# Minibinder replacements against bacterial NADH-quinone oxidoreductase subunit C

Target sequence: MTLEDIFKKLKEKFQDGVLELKIPDEKYKGDAFIMIDAKKNHAVLKYLKEEASLLFDNLLCISGVDYKDYFSVVYHLHSYTHLHKVVIKVHLQERENPKLDSAFDLWKGANWLEREIFDILGIHFSNHPDLRRILLPDDWEGYPLRKDYKTQETWHGIKVGM

Starting binder sequence: SWDEKFDKILKQLYNMFKEAASDDEKIRKKVIKKLEAIYEKYEGELKKVFEEGGDSEEADEAAQRLIQKFLREELKAIREAANQ

In silico complex, binder last:
Amino acid sequence: MTLEDIFKKLKEKFQDGVLELKIPDEKYKGDAFIMIDAKKNHAVLKYLKEEASLLFDNLLCISGVDYKDYFSVVYHLHSYTHLHKVVIKVHLQERENPKLDSAFDLWKGANWLEREIFDILGIHFSNHPDLRRILLPDDWEGYPLRKDYKTQETWHGIKVGM
Amino acid sequence: SWDEKFDKILKQLYNMFKEAASDDEKIRKKVIKKLEAIYEKYEGELKKVFEEGGDSEEADEAAQRLIQKFLREELKAIREAANQ
């Protein structure tokens, strides 16, 4: 299926839960993506995996981004059966305690990828089996990729900042 | 600027990994050399991202992804050395 076909199929199934199809142009040079409402994200991901014409059974990557006014979670999905790809993007407006349903039940590879995002940005993945730091030490203060993060001068008495 | 912020974050994390390297002097020297090579690689890639994309949202996304990959590689190097 083309990206436009995938968008149309998601829009038919989820209506207002599918917000936008974004395609590269003169001003936007990133990957093409489909924007999903956060409240429908798990249902949309499940449909992408399980619907016979879609069968997105390969999770390539999950990324987290802080754009200051909101967080974004980005899924790169692939189908071994149909050899098609899709990028799914979800925005989270909550700054203090951003939250999204885990994709672990759909792709076991989401386990550590979601832990990494939690570790560096502080996005909580609901129903994740073991959500804890995986990259930084347990006693590291804060989430270093947040836009409002204050760099530490020391860690365990050792100068790590400027 | 975002490139300065990301450079500072990358350096801070690199310094942390250097201090967390093995207590064994022989292993520590090998690990630090590997950590430095990884740091220099990602410092170069970050510079390239901002040279190509400026202050765009795409450059910001790419930079955050690079930091994540950097963390994975540094941690892998430390874990592999611990198994020696």
């Amino acid at each position: 299926m083309t990206l436009e076909d995938i968008f149309k199929k998601l829009k038919e199934k989820f209506q207002d839960g599918v917000l936008e199809l974004k395609i590269p142009d003169e001003k936007y040079k990133g990957d093409a993506f489909i924007m999903i409402d956060a409240k429908k994200n798990h249902a949309v991901l499940k449909y992408l995996k399980e619907e016979a014409s879609l069968l997105f059974d390969n999770l390539l990557c999950i990324s987290g981004v802080d754009y200051k006014d909101y967080f974004s979670v980005v899924y790169h999905l692939h189908s071994y059966t149909h050899l098609h790809k899709v990028v799914i993007k979800v925005h989270l407006q909550e700054r203090e305690n951003p939250k999204l349903d885990s994709a672990f039940d759909l792709w076991k590879g989401a386990n550590w990828l979601e832990r990494e995002i939690f570790d560096i940005l502080g996005i909580h993945f609901s129903n994740h089996p073991d959500l804890r730091r995986i990259l930084l030490p347990d006693d590291w203060e804060g989430y270093p990729l947040r836009k409002d993060y204050k760099t530490q001068e020391t860690w365990h008495g050792i100068k790590v900042g400027m | 600027s975002w490139d300065e912020k990301f450079d500072k974050i990358l350096k801070q994390l690199y310094n942390m990994f250097k201090e967390a390297a093995s207590d064994d002097e022989k292993i520590r020297k090998k690990v630090i050399k590997k950590l430095e090579a990884i740091y220099e690689k990602y410092e170069g890639e970050l510079k390239k991202v901002f040279e190509e994309g400026g202050d765009s949202e795409e450059a910001d996304e790419a930079a955050q992804r690079l930091i994540q990959k950097f963390l994975r590689e540094e941690l892998k190097a430390i874990r592999e050395a611990a198994n020696q």

All structures and outcomes here are computed predictions, not experimental measurements.

## Positions along binder helices 1 and 3

Trial 1. Computed for p.Phe17Val + p.Gln68Ala: weaker binding than the starting design, which serves as the baseline. Helix 1 loses an aromatic ring and helix 3 an amide. Neither design is placed reliably on the target, so contacts cannot explain the difference.

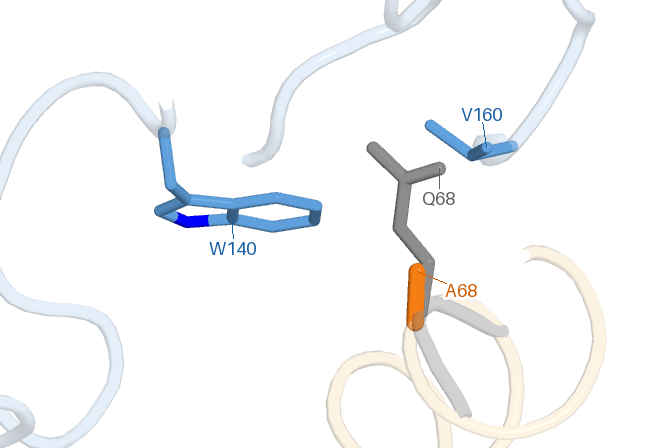
Binder p.Gln68Ala (old side chain gray, new orange) with target Trp140 and Val160 (blue), the old binder superposed on the new pose. The close-ups each come from a single predicted structure, whose polar contacts are dashed; the text goes by what most predictions agree on, which may be fewer bonds.

Trial 2. The p.Glu58Ala + p.Asp60His variant is predicted to bind the target worse. Two negative charges disappear from the start of helix 3, but their partners, if any, are uncertain.

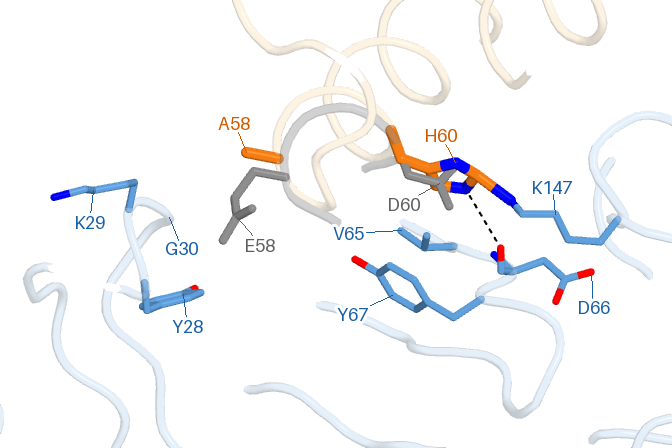
Binder p.Glu58Ala + p.Asp60His with target Tyr28, Val65, Tyr67 and Lys147.

Trial 3. The binder is changed by p.Gln12His + p.Glu61Asp, and impaired binding is expected to follow. An imidazole replaces an amide in helix 1, and an acidic side chain in helix 3 shortens. No dependable pose separates their effects.

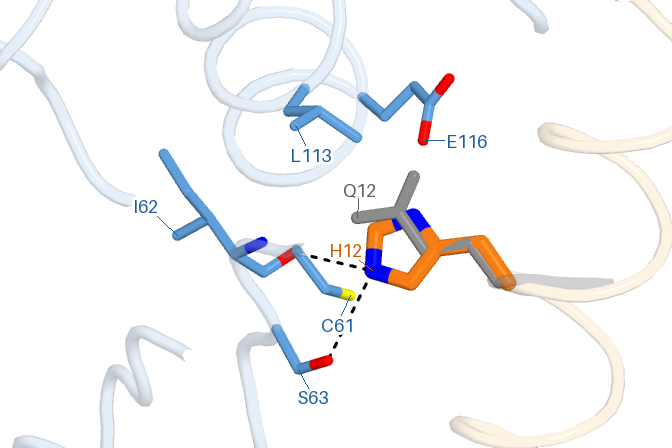
Binder p.Gln12His with target Cys61, Ser63 and Glu116, the old binder superposed on the new pose.

Trial 4. Relative to the baseline, p.Phe17Val + p.Glu61Leu reduces predicted binding. The smaller residue at position 17 now accompanies an acid-to-hydrocarbon change at 61. Both valine variants fare worse, but neither isolates that replacement, and the binding mode is unresolved.

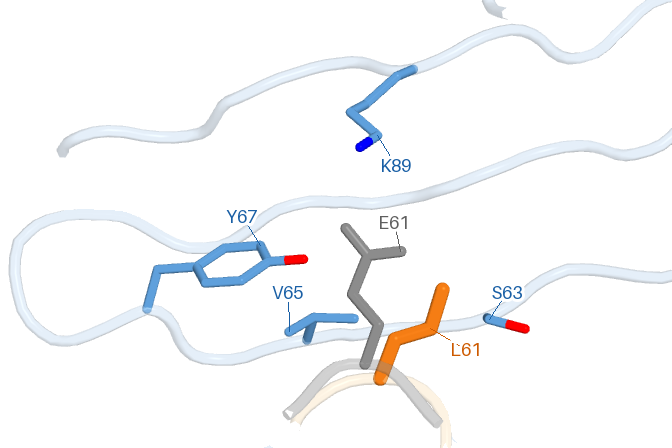
Binder p.Glu61Leu with target Ser63, Val65, Tyr67 and Lys89.

Trial 5. For p.Gln12Asn + p.Arg79Gly, the computation gives weaker binding. Asparagine shortens the reach of the amide, while glycine removes a positive charge and tends to destabilize helices. Either could matter, although no trustworthy contacts support these inferences.

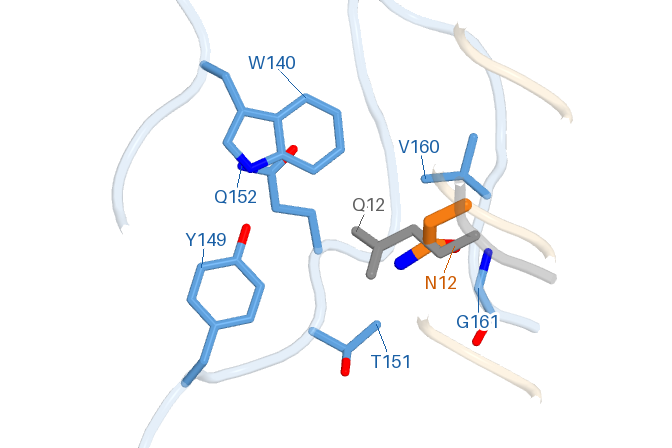
Binder p.Gln12Asn with target Trp140, Tyr149 and Gln152.

Trial 6. The p.Glu58Gln + p.Asp60Ala variant is modelled as binding less well. It neutralizes the same acids as trial 2 with different side chains, suggesting that at least one is useful, though the binder's placement is uncertain.

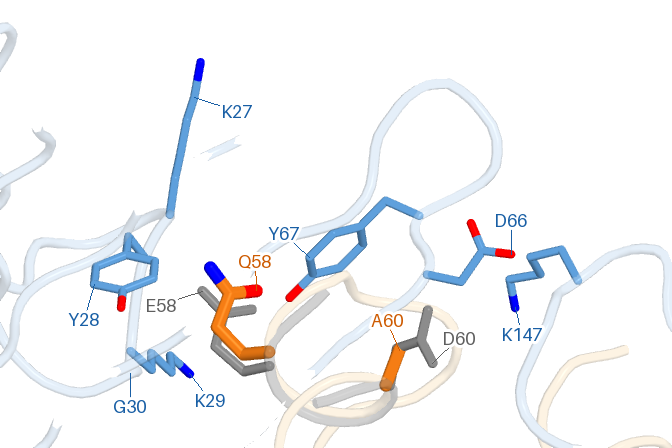
Binder p.Glu58Gln + p.Asp60Ala with target Tyr28, Lys29, Tyr67 and Lys147.

Trial 7. The binder receives p.Glu61Leu + p.Leu75Met, with essentially no net effect on predicted binding, and the baseline stays. Helix 3 loses a charge and gains a flexible thioether. The contrast with trial 4 points to the accompanying replacements, but no reliable geometry shows why.

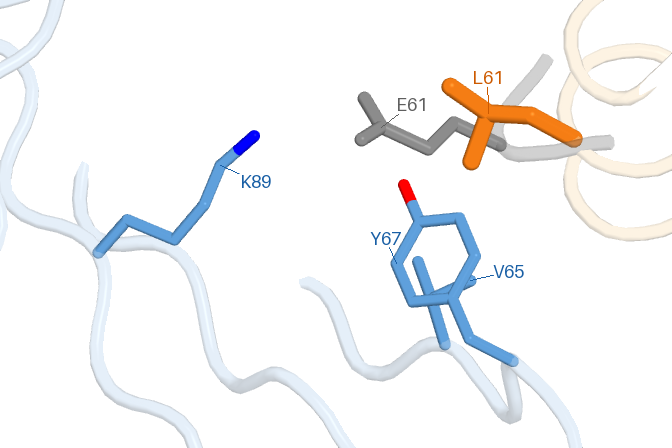
Binder p.Glu61Leu with target Val65, Tyr67 and Lys89.

Trial 8. Relative to the baseline, p.Phe6Trp + p.Ile9Asn does essentially nothing to computed binding and is not retained. Helix 1 gains a larger ring and trades a hydrophobic residue for a polar one. With both poses in doubt, this says little about what these positions tolerate.

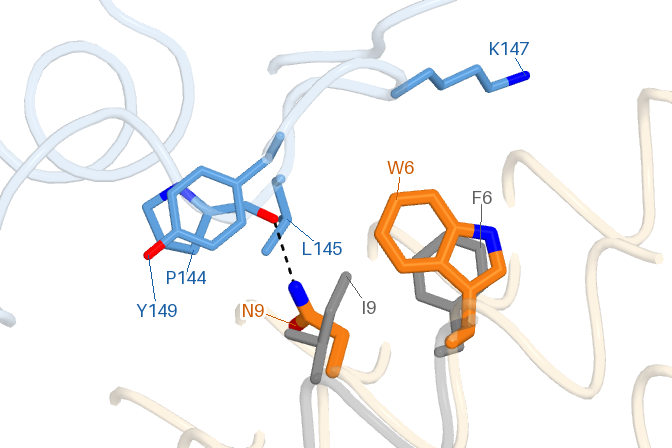
Binder p.Phe6Trp + p.Ile9Asn with target Pro144, Leu145, Lys147 and Tyr149.

Trial 9. Computed for p.Glu57Gln + p.Gln64Glu: weaker binding. A negative charge moves about two turns along helix 3. Net charge is conserved, so its location may matter, but no contact can be assigned.

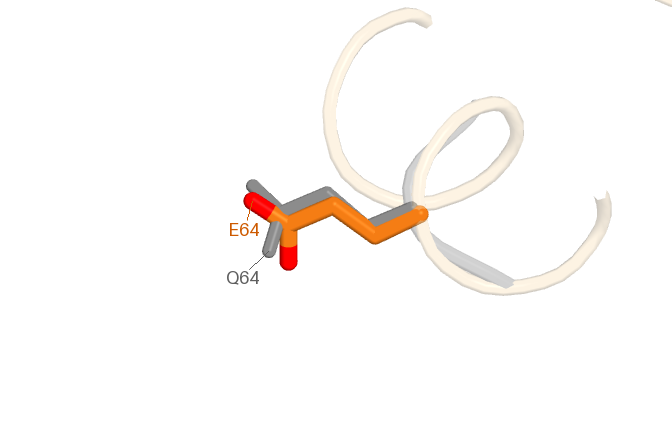
Binder p.Gln64Glu, the old binder superposed on the new pose, with no target residue near enough to draw.

Trial 10. The p.Phe6Trp + p.Asp60Val variant is expected to bind worse. The larger ring accompanies a β-branched residue poorly suited to helices. Each pair removing binder Asp60 has fared worse, although none isolates it or yields a secure pose.

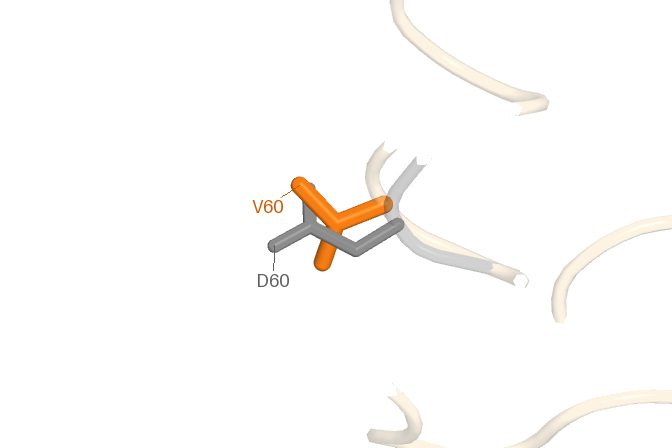
Binder p.Asp60Val, the old binder superposed on the new pose, with no target residue within drawing range.

## The middle of binder helix 3

Trial 11. The binder is changed by p.Gln68Ile + p.Arg72Leu, and the predicted consequence is impaired binding. Two polar side chains become aliphatic and can no longer form hydrogen bonds. The added hydrophobic surface does not produce a defined interface.

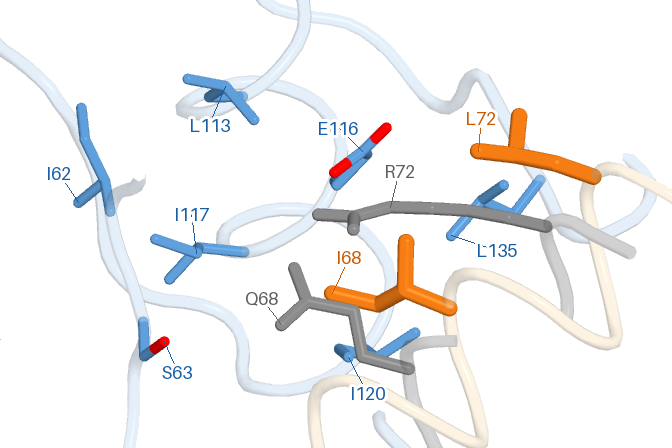
Binder p.Gln68Ile + p.Arg72Leu with target Glu116, Ile120 and Leu135.

Trial 12. Compared with the baseline, p.Ile67Phe + p.Arg72His lowers modelled binding. Position 67 grows bulkier, and position 72 becomes shorter and mostly neutral. Loss of the arginine, shared with trial 11, is a possible cause that the uncertain poses cannot confirm.

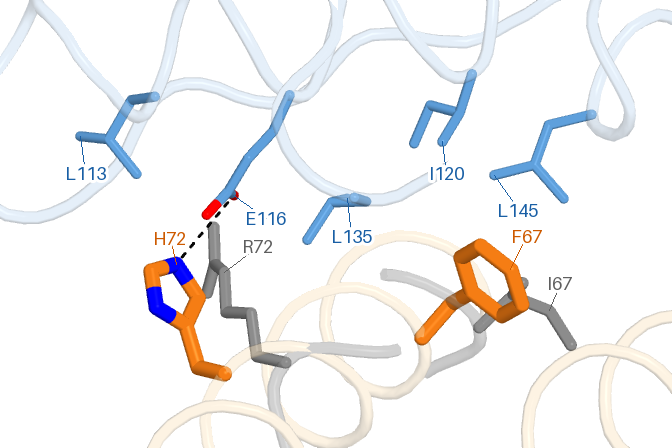
Binder p.Ile67Phe + p.Arg72His with target Glu116, Leu135 and Leu145.

## Binder helix 1 and position 68

Trial 13. Computed for p.Lys5Arg + p.Gln12Glu: tighter binding. This variant replaces the starting design as the baseline and, unlike it, has a defined pose. Binder Glu12 lies against target Trp140, Tyr149, Thr151, Gln152 and Val160, forming hydrogen bonds to Tyr149 and the Gln152 backbone. Binder Arg5 hydrogen-bonds to the backbone of target Arg146 and rests against target Lys147 despite their like charges.

Glutamate keeps the reach of glutamine and is a stronger hydrogen-bond acceptor, which may suit this site better than the histidine or asparagine tried earlier. Its contribution cannot be separated from that of Arg5.

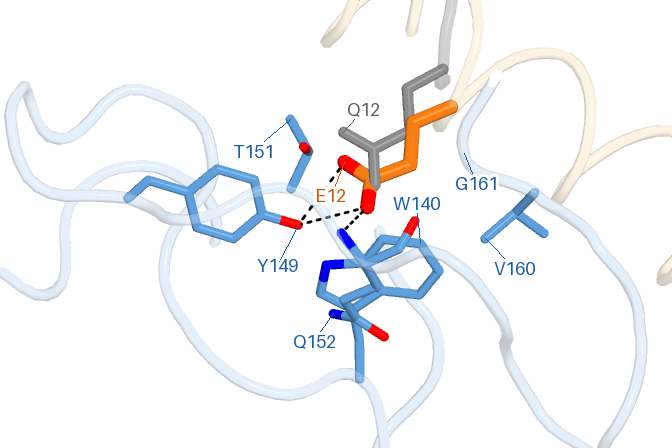
Binder p.Gln12Glu with target Trp140, Tyr149, Thr151, Gln152 and Val160.

Trial 14. The p.Ala20Met + p.Gln68Ala variant is predicted to bind far better and becomes the baseline. In helix 1, Ala20 has no persistent target contact, whereas Met20 reaches target Trp155, whose indole suits a flexible, sulfur-containing partner. In helix 3, Gln68 rests on target Ile120, whereas Ala68 only grazes target Glu116 and Leu135.

Elsewhere, binder Leu13 meets target Trp140, binder Glu58 gains hydrogen bonds to target Tyr28 and the Asp31 backbone, and binder Glu57 leaves target Tyr67. A new hydrophobic contact and reduced bulk may together let the helices seat differently. Neither replacement is isolated, and Ala68 also occurs in the unfavorable pair of trial 1.

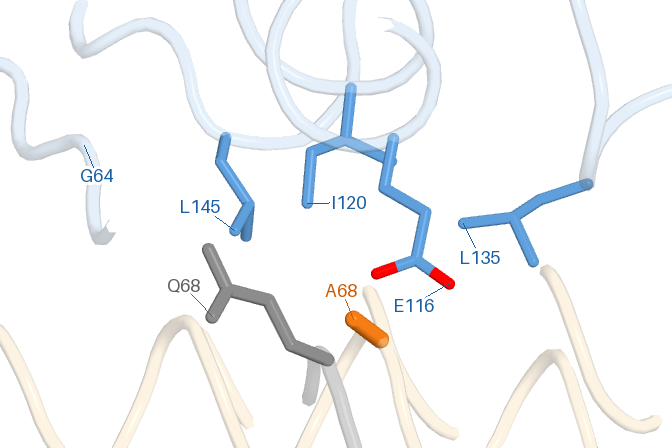
Binder p.Gln68Ala with target Glu116, Ile120 and Leu135.

Trial 15. The binder receives p.Phe6Tyr + p.Glu19Ala, and enhanced binding is predicted to follow. Both enter the baseline. Tyr6 preserves the contact of Phe6 with target Leu145. Ala19 touches target Ile158, as Glu19 does, and adds target Trp155, while binder Leu13 gains target Pro144. A small, helix-favoring residue plausibly suits this nonpolar patch better than a carboxylate, though the tyrosine may also contribute.

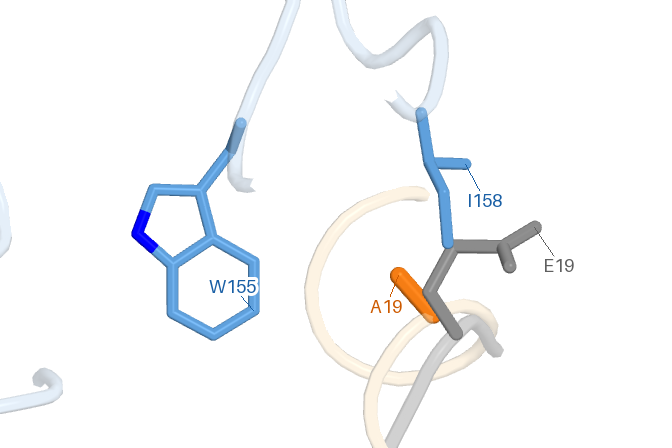
Binder p.Glu19Ala with target Trp155 and Ile158.

Trial 16. Relative to the baseline, p.Lys8Asp + p.Ile9Leu greatly reduces predicted binding and is not retained. Lys8 brushes target Thr151, whereas Asp8 has no lasting contact. Ile9 sits on target Pro144 and Leu145, whereas Leu9 keeps Pro144 but exchanges Leu145 for Tyr149. Binder Leu13 also loses target Trp140 and Pro144.

New polar contacts do not compensate. Target Lys147 forms a backbone hydrogen bond with binder Arg5, whose charge is no longer close to its own, a hydrogen bond with binder Tyr6, and a salt bridge with binder Asp60. Altered branching at position 9 may disturb hydrophobic packing, but the charge reversal at 8 could also be responsible.

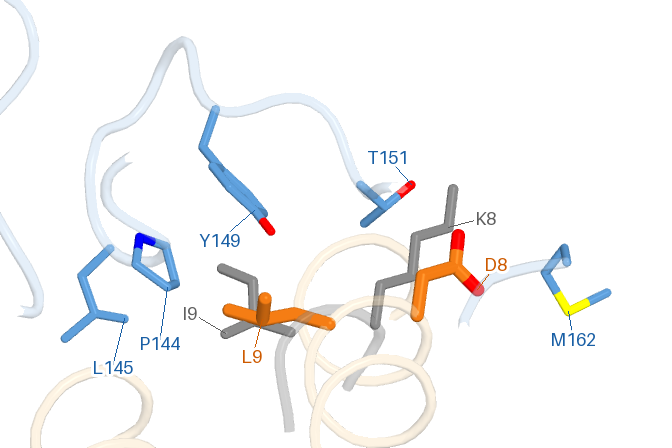
Binder p.Lys8Asp + p.Ile9Leu with target Pro144, Leu145, Tyr149 and Thr151.

## The whole interface

The best design is that of trial 15, carrying p.Lys5Arg + p.Phe6Tyr + p.Gln12Glu + p.Glu19Ala + p.Ala20Met + p.Gln68Ala. Its interface is confidently modelled, and it is predicted to bind far better than the starting design.

Final binder sequence: SWDERYDKILKELYNMFKAMASDDEKIRKKVIKKLEAIYEKYEGELKKVFEEGGDSEEADEAAQRLIAKFLREELKAIREAANQ

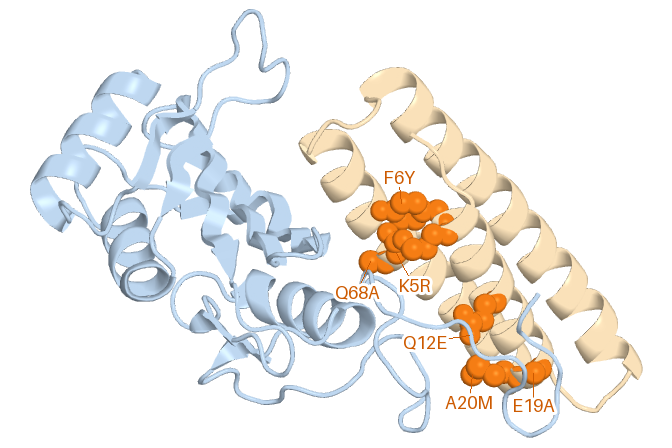
The final complex, with the target pale blue, the binder pale orange and side chains differing from the start as orange spheres.

On helix 1, the predictions favor a largely nonpolar face against the target's loops: an aromatic residue at 6 for Leu145, isoleucine at 9 for Pro144 and Leu145, and leucine at 13 and methionine at 16 for Trp140. Small Ala19 and longer Met20 meet target Trp155. Binder Glu12 supplies hydrogen bonds to target Tyr149 and the Gln152 backbone, and binder Asn15 to the backbone of target Val160.

On helix 3, they favor acids at 57, 58 and 61 for target Lys89, and arginine at 72 for target Glu116. Polar Gln64 and Arg65 hydrogen-bond to the target's Gly64 backbone and Ser63, respectively. Aliphatic Ile67 and Leu71 cover target Leu145, Leu135 and Leu136, while position 68 can be small.

The predictions disfavor combining Asp8 with Leu9 and, less certainly, removing binder Phe17, Arg72 or the acids at 58 and 60. Because all replacements come in pairs, these preferences for individual positions remain inferences.